Biochemist: Which surface does this antibody Fv cover on its target, the DNA-binding transcriptional repressor ArsR from Enterobacterales?

Target: MNENEIFKALADPTRRAIFEKLAIGSMNASALREGMQISQSAMSQHLAVLRHAGLVCEERQGVSSITKSIPRVWR

Starting Fv: VH: EVQLVQSGAEVKKPGASVKVSCKASGFTFTSYFFHWVRQRPGQGLEWIGWINADDGNTMFDPKFQGKARITVDASISTAYLELSRLRSDDTAVYYCSRNTLDYWGQGTLVTVSS VL: AVVMTQTPLSLPVTLGQPASISCKSSQSVPKIYGILLLNWFQQRPGQSPKRLIYLLSNRDSGVPDRFSGSGSGTDFTLKISRVEAEDLGVYYCWQVHDNIGTFGQGTKLEIK

Modelled complex:
């Protein structure tokens, strides 16, 4: 993963807001979306972009931490 | 508009406890992390810990483990910092903030003196 | 735990001149994330802190473009291209490492 892909993924204000929440600690995907007031489809698309850039990961029971590994969203 | 409004100044004696509140408005309370930050007179900022308002999980700087307790009451969109066994060097302004510290409360002065 | 070291601790400046504040972390995060986890804050006398820069180099809304953040690895810099009177105060860096936040000691920007 390179810096250019990271900065492109974070060019969108909504993706920055999502990433900022996950930078602190893991979040439940439902809670993350409710706070953003966006559709489930839009959230899935944003998370896909962040995952592709290597900035987040999604697990059913994982713990998200940027400083240990990739931030996680769980269900 | 996002607001974090803290409770008023407190004067306590050594050995007592204090509970400071931080009432949030203008955003969905339960989808944010809330932080507490200490600033002693003439000193810099010290991060105390955070709480995930969704599930109540907390994390603390090790030097505040056992000293500080952070809680939330989502029904009134309020985060709390409780400090126990107060000492004079706990005298400080205590700030609340959210997520990556993008908004800050006005601060609460806690004075501990005999 | 990570220690964030700011230099200088006191920075006397002449209005209209540039200023540069350094922040060094005691521990490198993975290279990709080290450039993303650093924020800068300004505290004017008698006020609450205010976020200036987030995610290394993004200015918050209303922050003048004379402020810029940069860095990599363990070394980070806040630059003010031309200091104005309203810029006086204390500046802090802050980083999240393993879910724990850590502030630098602060740098006091003051007029010569």

Structural biologist: Mainly the target helix carrying R16, F19, E20 and K21, and the following loop around I24. VH covers much of that loop, while VL lies along the helix and reaches the target's N-terminal region. Numbering is sequential along each chain. All structures and binding outcomes here come from computation, not measurement.

Biochemist: What does N to V at position 58 of VL do?

Structural biologist: It is predicted to be neutral. This CDR-L2 asparagine only grazes target R16. Valine makes fuller contact without any apparent gain, so the parent sequence, our best so far, stays unchanged.

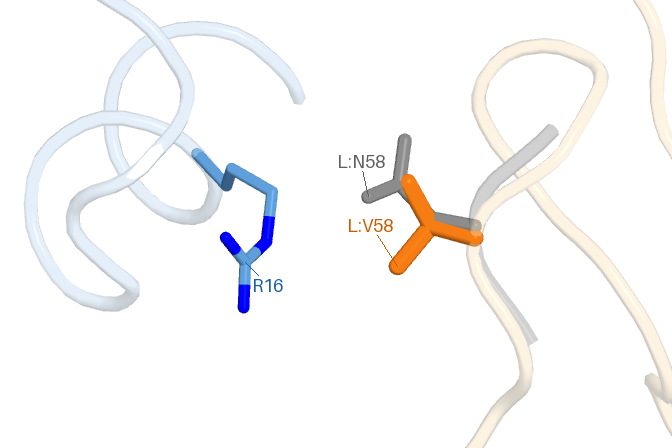
VL N to V at position 58, with the old side chain gray, the new one orange and target R16 blue. Here and below, any dashes link polar atoms that lie close in one sampled model; some don't hold up in repeat predictions, and the text doesn't count them.

Biochemist: And L to T at position 36 of VL?

Structural biologist: That is expected to reduce affinity sharply. The CDR-L1 leucine rests against target I6, L10 and F19, whereas the candidate cannot be placed reliably. A smaller, polar side chain probably suits this hydrophobic patch poorly.

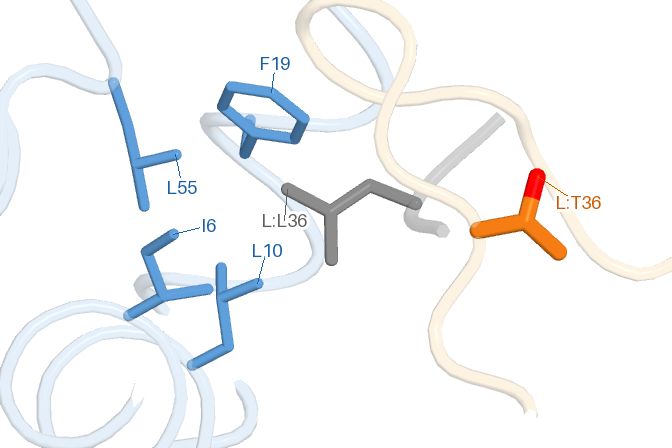
VL L to T at position 36, with target I6, L10, F19 and L55.

Biochemist: What about L to N at position 55 of VL?

Structural biologist: The replacement is predicted to be deleterious. Leucine in CDR-L2 lies against target R16 and F19. No dependable arrangement emerges with asparagine, whose amide is plausibly too polar beside the phenyl ring.

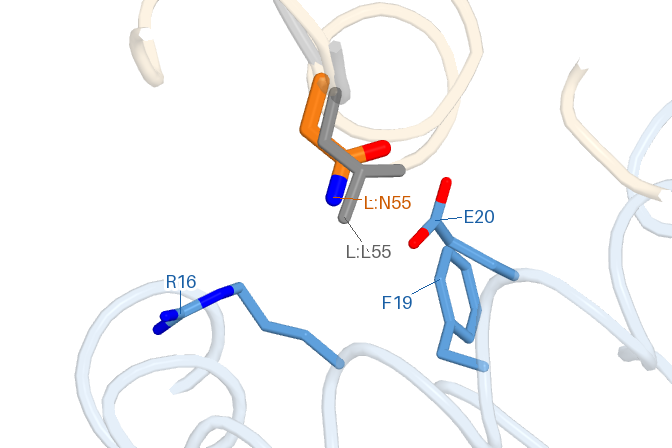
VL L to N at position 55, overlaid on the parent pose near target R16, F19 and E20.

Biochemist: How does L to M at position 37 of VL fare?

Structural biologist: It is expected to reduce affinity. Leucine contacts target A23, but the candidate's placement is uncertain. Methionine is also hydrophobic, so shape or flexibility may be the difference.

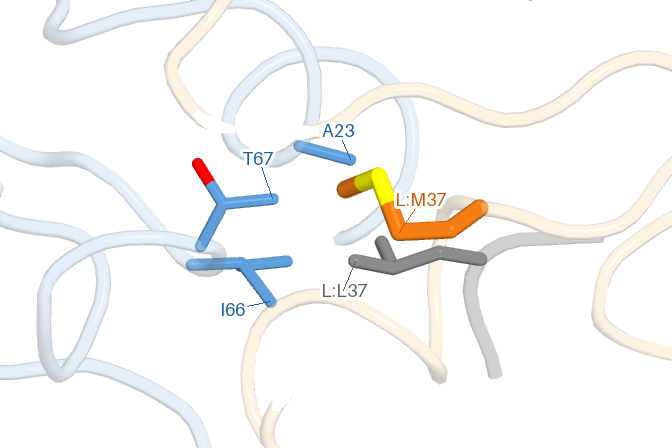
VL L to M at position 37, overlaid on the parent pose near target A23, I66 and T67.

Biochemist: In VH, what about N to R at position 57?

Structural biologist: This is predicted to be beneficial and gives the new parent sequence. The CDR-H2 asparagine has no consistent partner, while arginine hydrogen-bonds to target S26 through both its backbone and its side chain. The longer reach probably outweighs a lost contact between VL L36 and target I6.

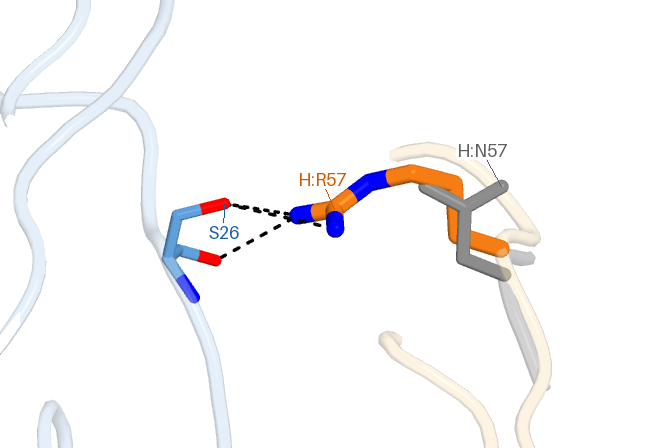
VH N to R at position 57, with target S26.

Biochemist: And F to A at position 33 of VH?

Structural biologist: It is predicted to be strongly deleterious. The CDR-H1 ring covers target I24, G25 and M27. Alanine yields no trustworthy complex, presumably because a methyl group cannot span that loop.

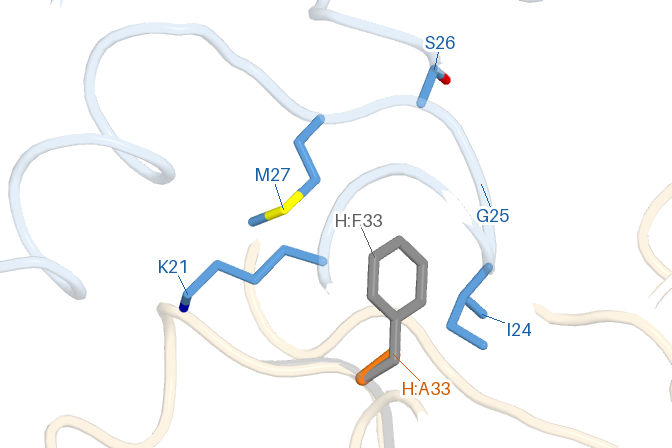
VH F to A at position 33, overlaid on the parent pose near target I24, G25 and M27.

Biochemist: What follows from D to Y at position 54 of VH?

Structural biologist: That is expected to enhance affinity, and it joins VH R57 in the parent sequence. Aspartate touches target A31, while tyrosine also reaches N28, probably because its ring offers more surface. Hydrogen bonds from VH S31 also rearrange and may contribute.

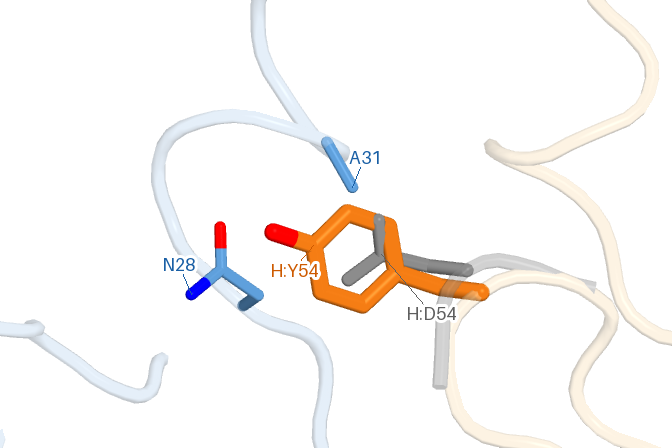
VH D to Y at position 54, with target N28 and A31.

Biochemist: How about F to I at position 33 of VH?

Structural biologist: It is expected to reduce affinity greatly. The ring's contacts with target I24, G25 and M27 give way to an uncertain placement, suggesting that hydrophobicity alone is insufficient.

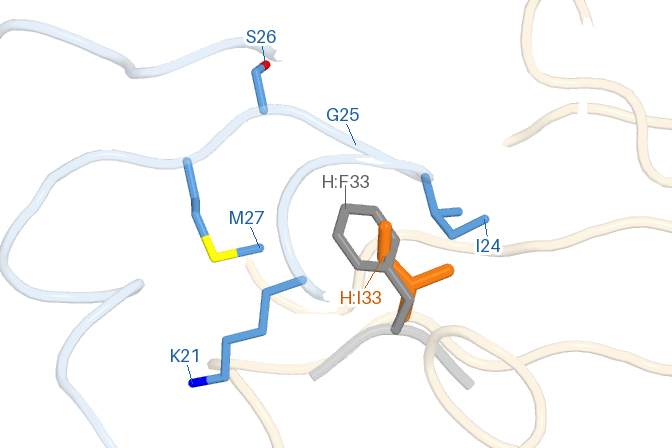
VH F to I at position 33, with target I24, G25 and M27.

Biochemist: And Y to F at position 54 of VL?

Structural biologist: This is predicted to be neutral and is not carried forward. The framework tyrosine hydrogen-bonds to target R16 and leans against E20. Phenylalanine keeps only the latter contact, so the hydroxyl seems dispensable.

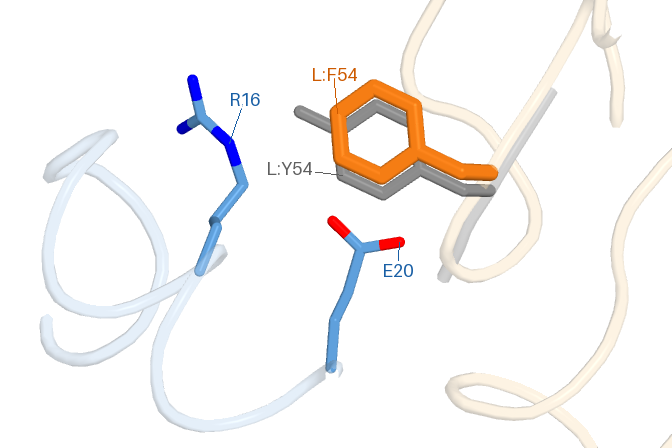
VL Y to F at position 54, with target R16 and E20.

Biochemist: What does F to Q at position 33 of VH give?

Structural biologist: The replacement is predicted to be strongly deleterious. No convincing complex emerges, and a flexible, polar side chain apparently cannot replace the flat ring over target I24, G25 and M27.

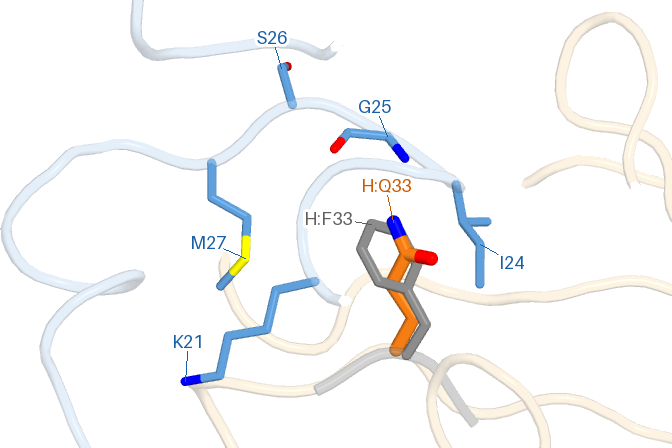
VH F to Q at position 33, with target I24, G25 and M27.

Biochemist: What about T to R at position 100 of VH?

Structural biologist: It is expected to reduce affinity sharply. The CDR-H3 threonine hydrogen-bonds to target E20, while the candidate has no reliable placement. Arginine complements glutamate in charge but may be too bulky here, where VL R51 already supplies a salt bridge.

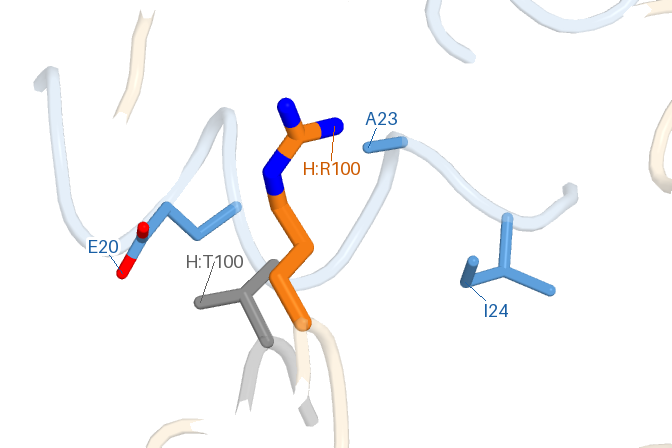
VH T to R at position 100, with target E20, A23 and I24.

Biochemist: And Y to I at position 54 of VL?

Structural biologist: That is predicted to be deleterious. Isoleucine still touches target E20 and loses the hydrogen bond to R16. Phenylalanine loses that bond without penalty, so the aromatic ring is probably what matters.

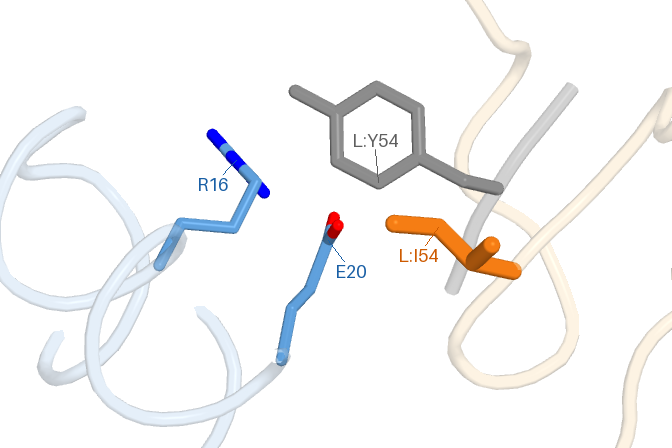
VL Y to I at position 54, with target R16 and E20.

Biochemist: How does N to F at position 99 of VL fare?

Structural biologist: It is expected to reduce affinity greatly. The CDR-L3 asparagine hydrogen-bonds to the backbone of target I24. Phenylalanine instead rests against target G25, apparently a poor exchange for satisfying a backbone polar group.

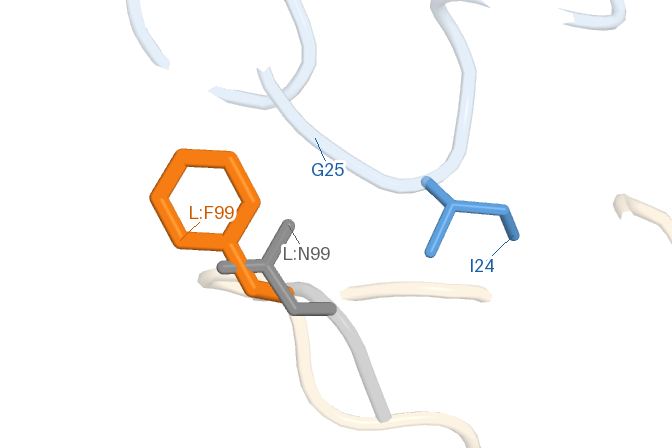
VL N to F at position 99, with target I24 and G25.

Biochemist: What about L to V at position 55 of VL?

Structural biologist: This is predicted to be beneficial and enters the parent sequence. Valine keeps leucine's contacts with target R16 and F19, while VL I32 and L56 now reach target F7. Unlike asparagine, it stays nonpolar, and its compactness may let its neighbours settle closer.

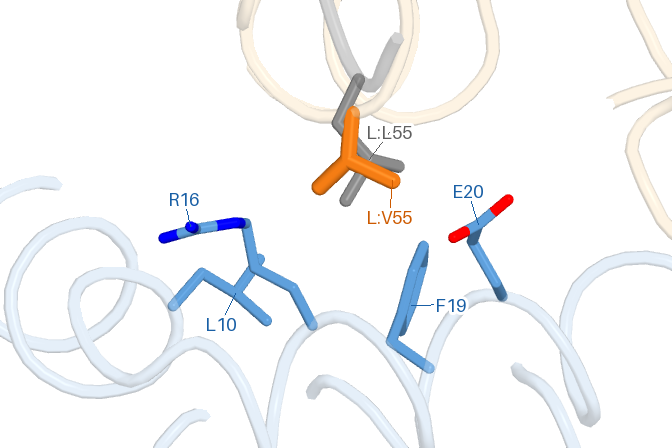
VL L to V at position 55, with target L10, R16, F19 and E20.

Biochemist: And V to G at position 96 of VL?

Structural biologist: It is predicted to be strongly deleterious. Valine contacts target I24, whereas glycine makes a backbone hydrogen bond to target K68. VH T100 also loses its bond to target E20. New polar contacts apparently cannot offset these losses.

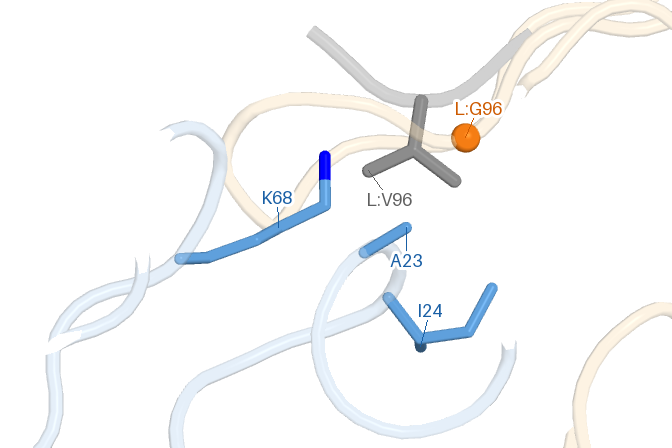
VL V to G at position 96, with target A23, I24 and K68.

Biochemist: What does Y to L at position 54 of VH do?

Structural biologist: The replacement is expected to reduce affinity sharply. Tyrosine lies across target N28 and A31, but leucine merely brushes N28, and VH S31 loses its hydrogen bonds to target K21. The ring may help seat this edge of the interface.

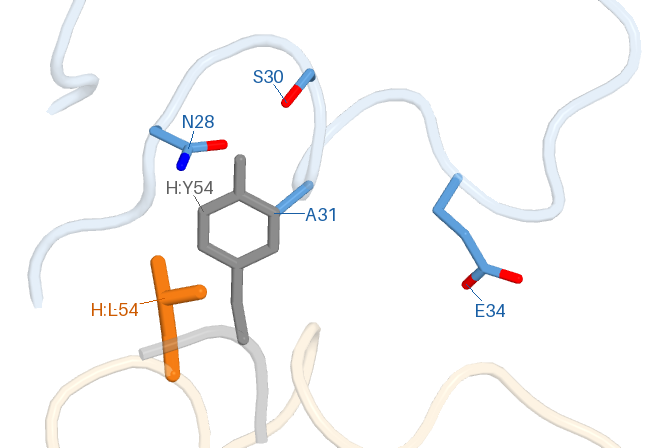
VH Y to L at position 54, with target N28, S30, A31 and E34.

Biochemist: How about Y to S at position 32 of VH?

Structural biologist: It is predicted to be deleterious. Tyrosine only skims target K21 and serine has no stable partner, so direct contacts explain little. The Fv shifts and VH T100 loses its bond to target E20, suggesting an indirect, supporting role for the ring.

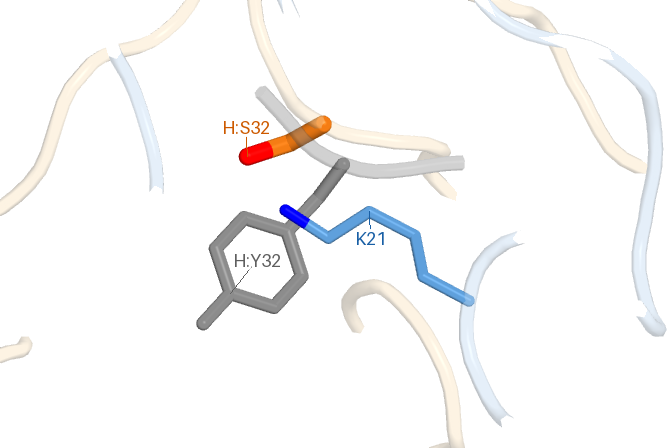
VH Y to S at position 32, with target K21.

Biochemist: Which candidate is best overall?

Structural biologist: The one combining N to R at position 57 and D to Y at position 54 in VH with L to V at position 55 in VL. Together, these are expected to enhance affinity greatly over the start, though confidence in the modelled interface is moderate.

Its sequence: VH: EVQLVQSGAEVKKPGASVKVSCKASGFTFTSYFFHWVRQRPGQGLEWIGWINAYDGRTMFDPKFQGKARITVDASISTAYLELSRLRSDDTAVYYCSRNTLDYWGQGTLVTVSS VL: AVVMTQTPLSLPVTLGQPASISCKSSQSVPKIYGILLLNWFQQRPGQSPKRLIYVLSNRDSGVPDRFSGSGSGTDFTLKISRVEAEDLGVYYCWQVHDNIGTFGQGTKLEIK

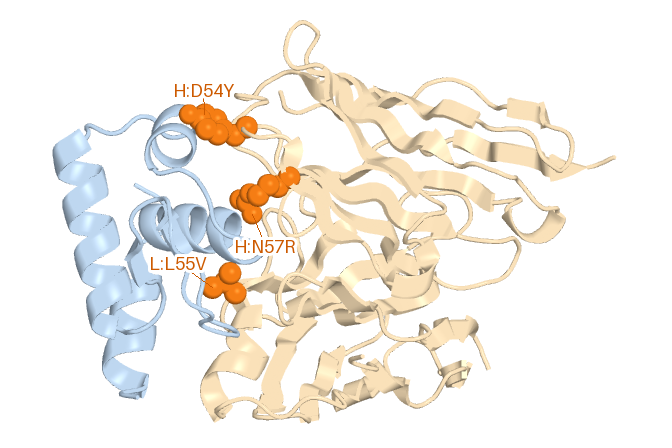
The whole final complex, with the target pale blue, the binder pale orange and the replaced side chains as orange spheres.

Biochemist: So what does this target want from a binder?

Structural biologist: Along the target's I24 loop and onward to A31, the predictions favor aromatic rings at VH 33 and 54, nonpolar valine at VL 96, and hydrogen bonds from VH R57 and VL N99. Around target E20, they favor small, polar VH T100 and an aromatic ring at VL 54, alongside the untested VL R51 salt bridge. The patch around target F19 suits leucine at VL 36 and compact valine at VL 55, with leucine kept at VL 37 beside target A23.

They argue against polar replacements on that patch, bulky residues at VH 100 or VL 99, glycine at VL 96, and removing the rings, including the lightly contacting VH Y32.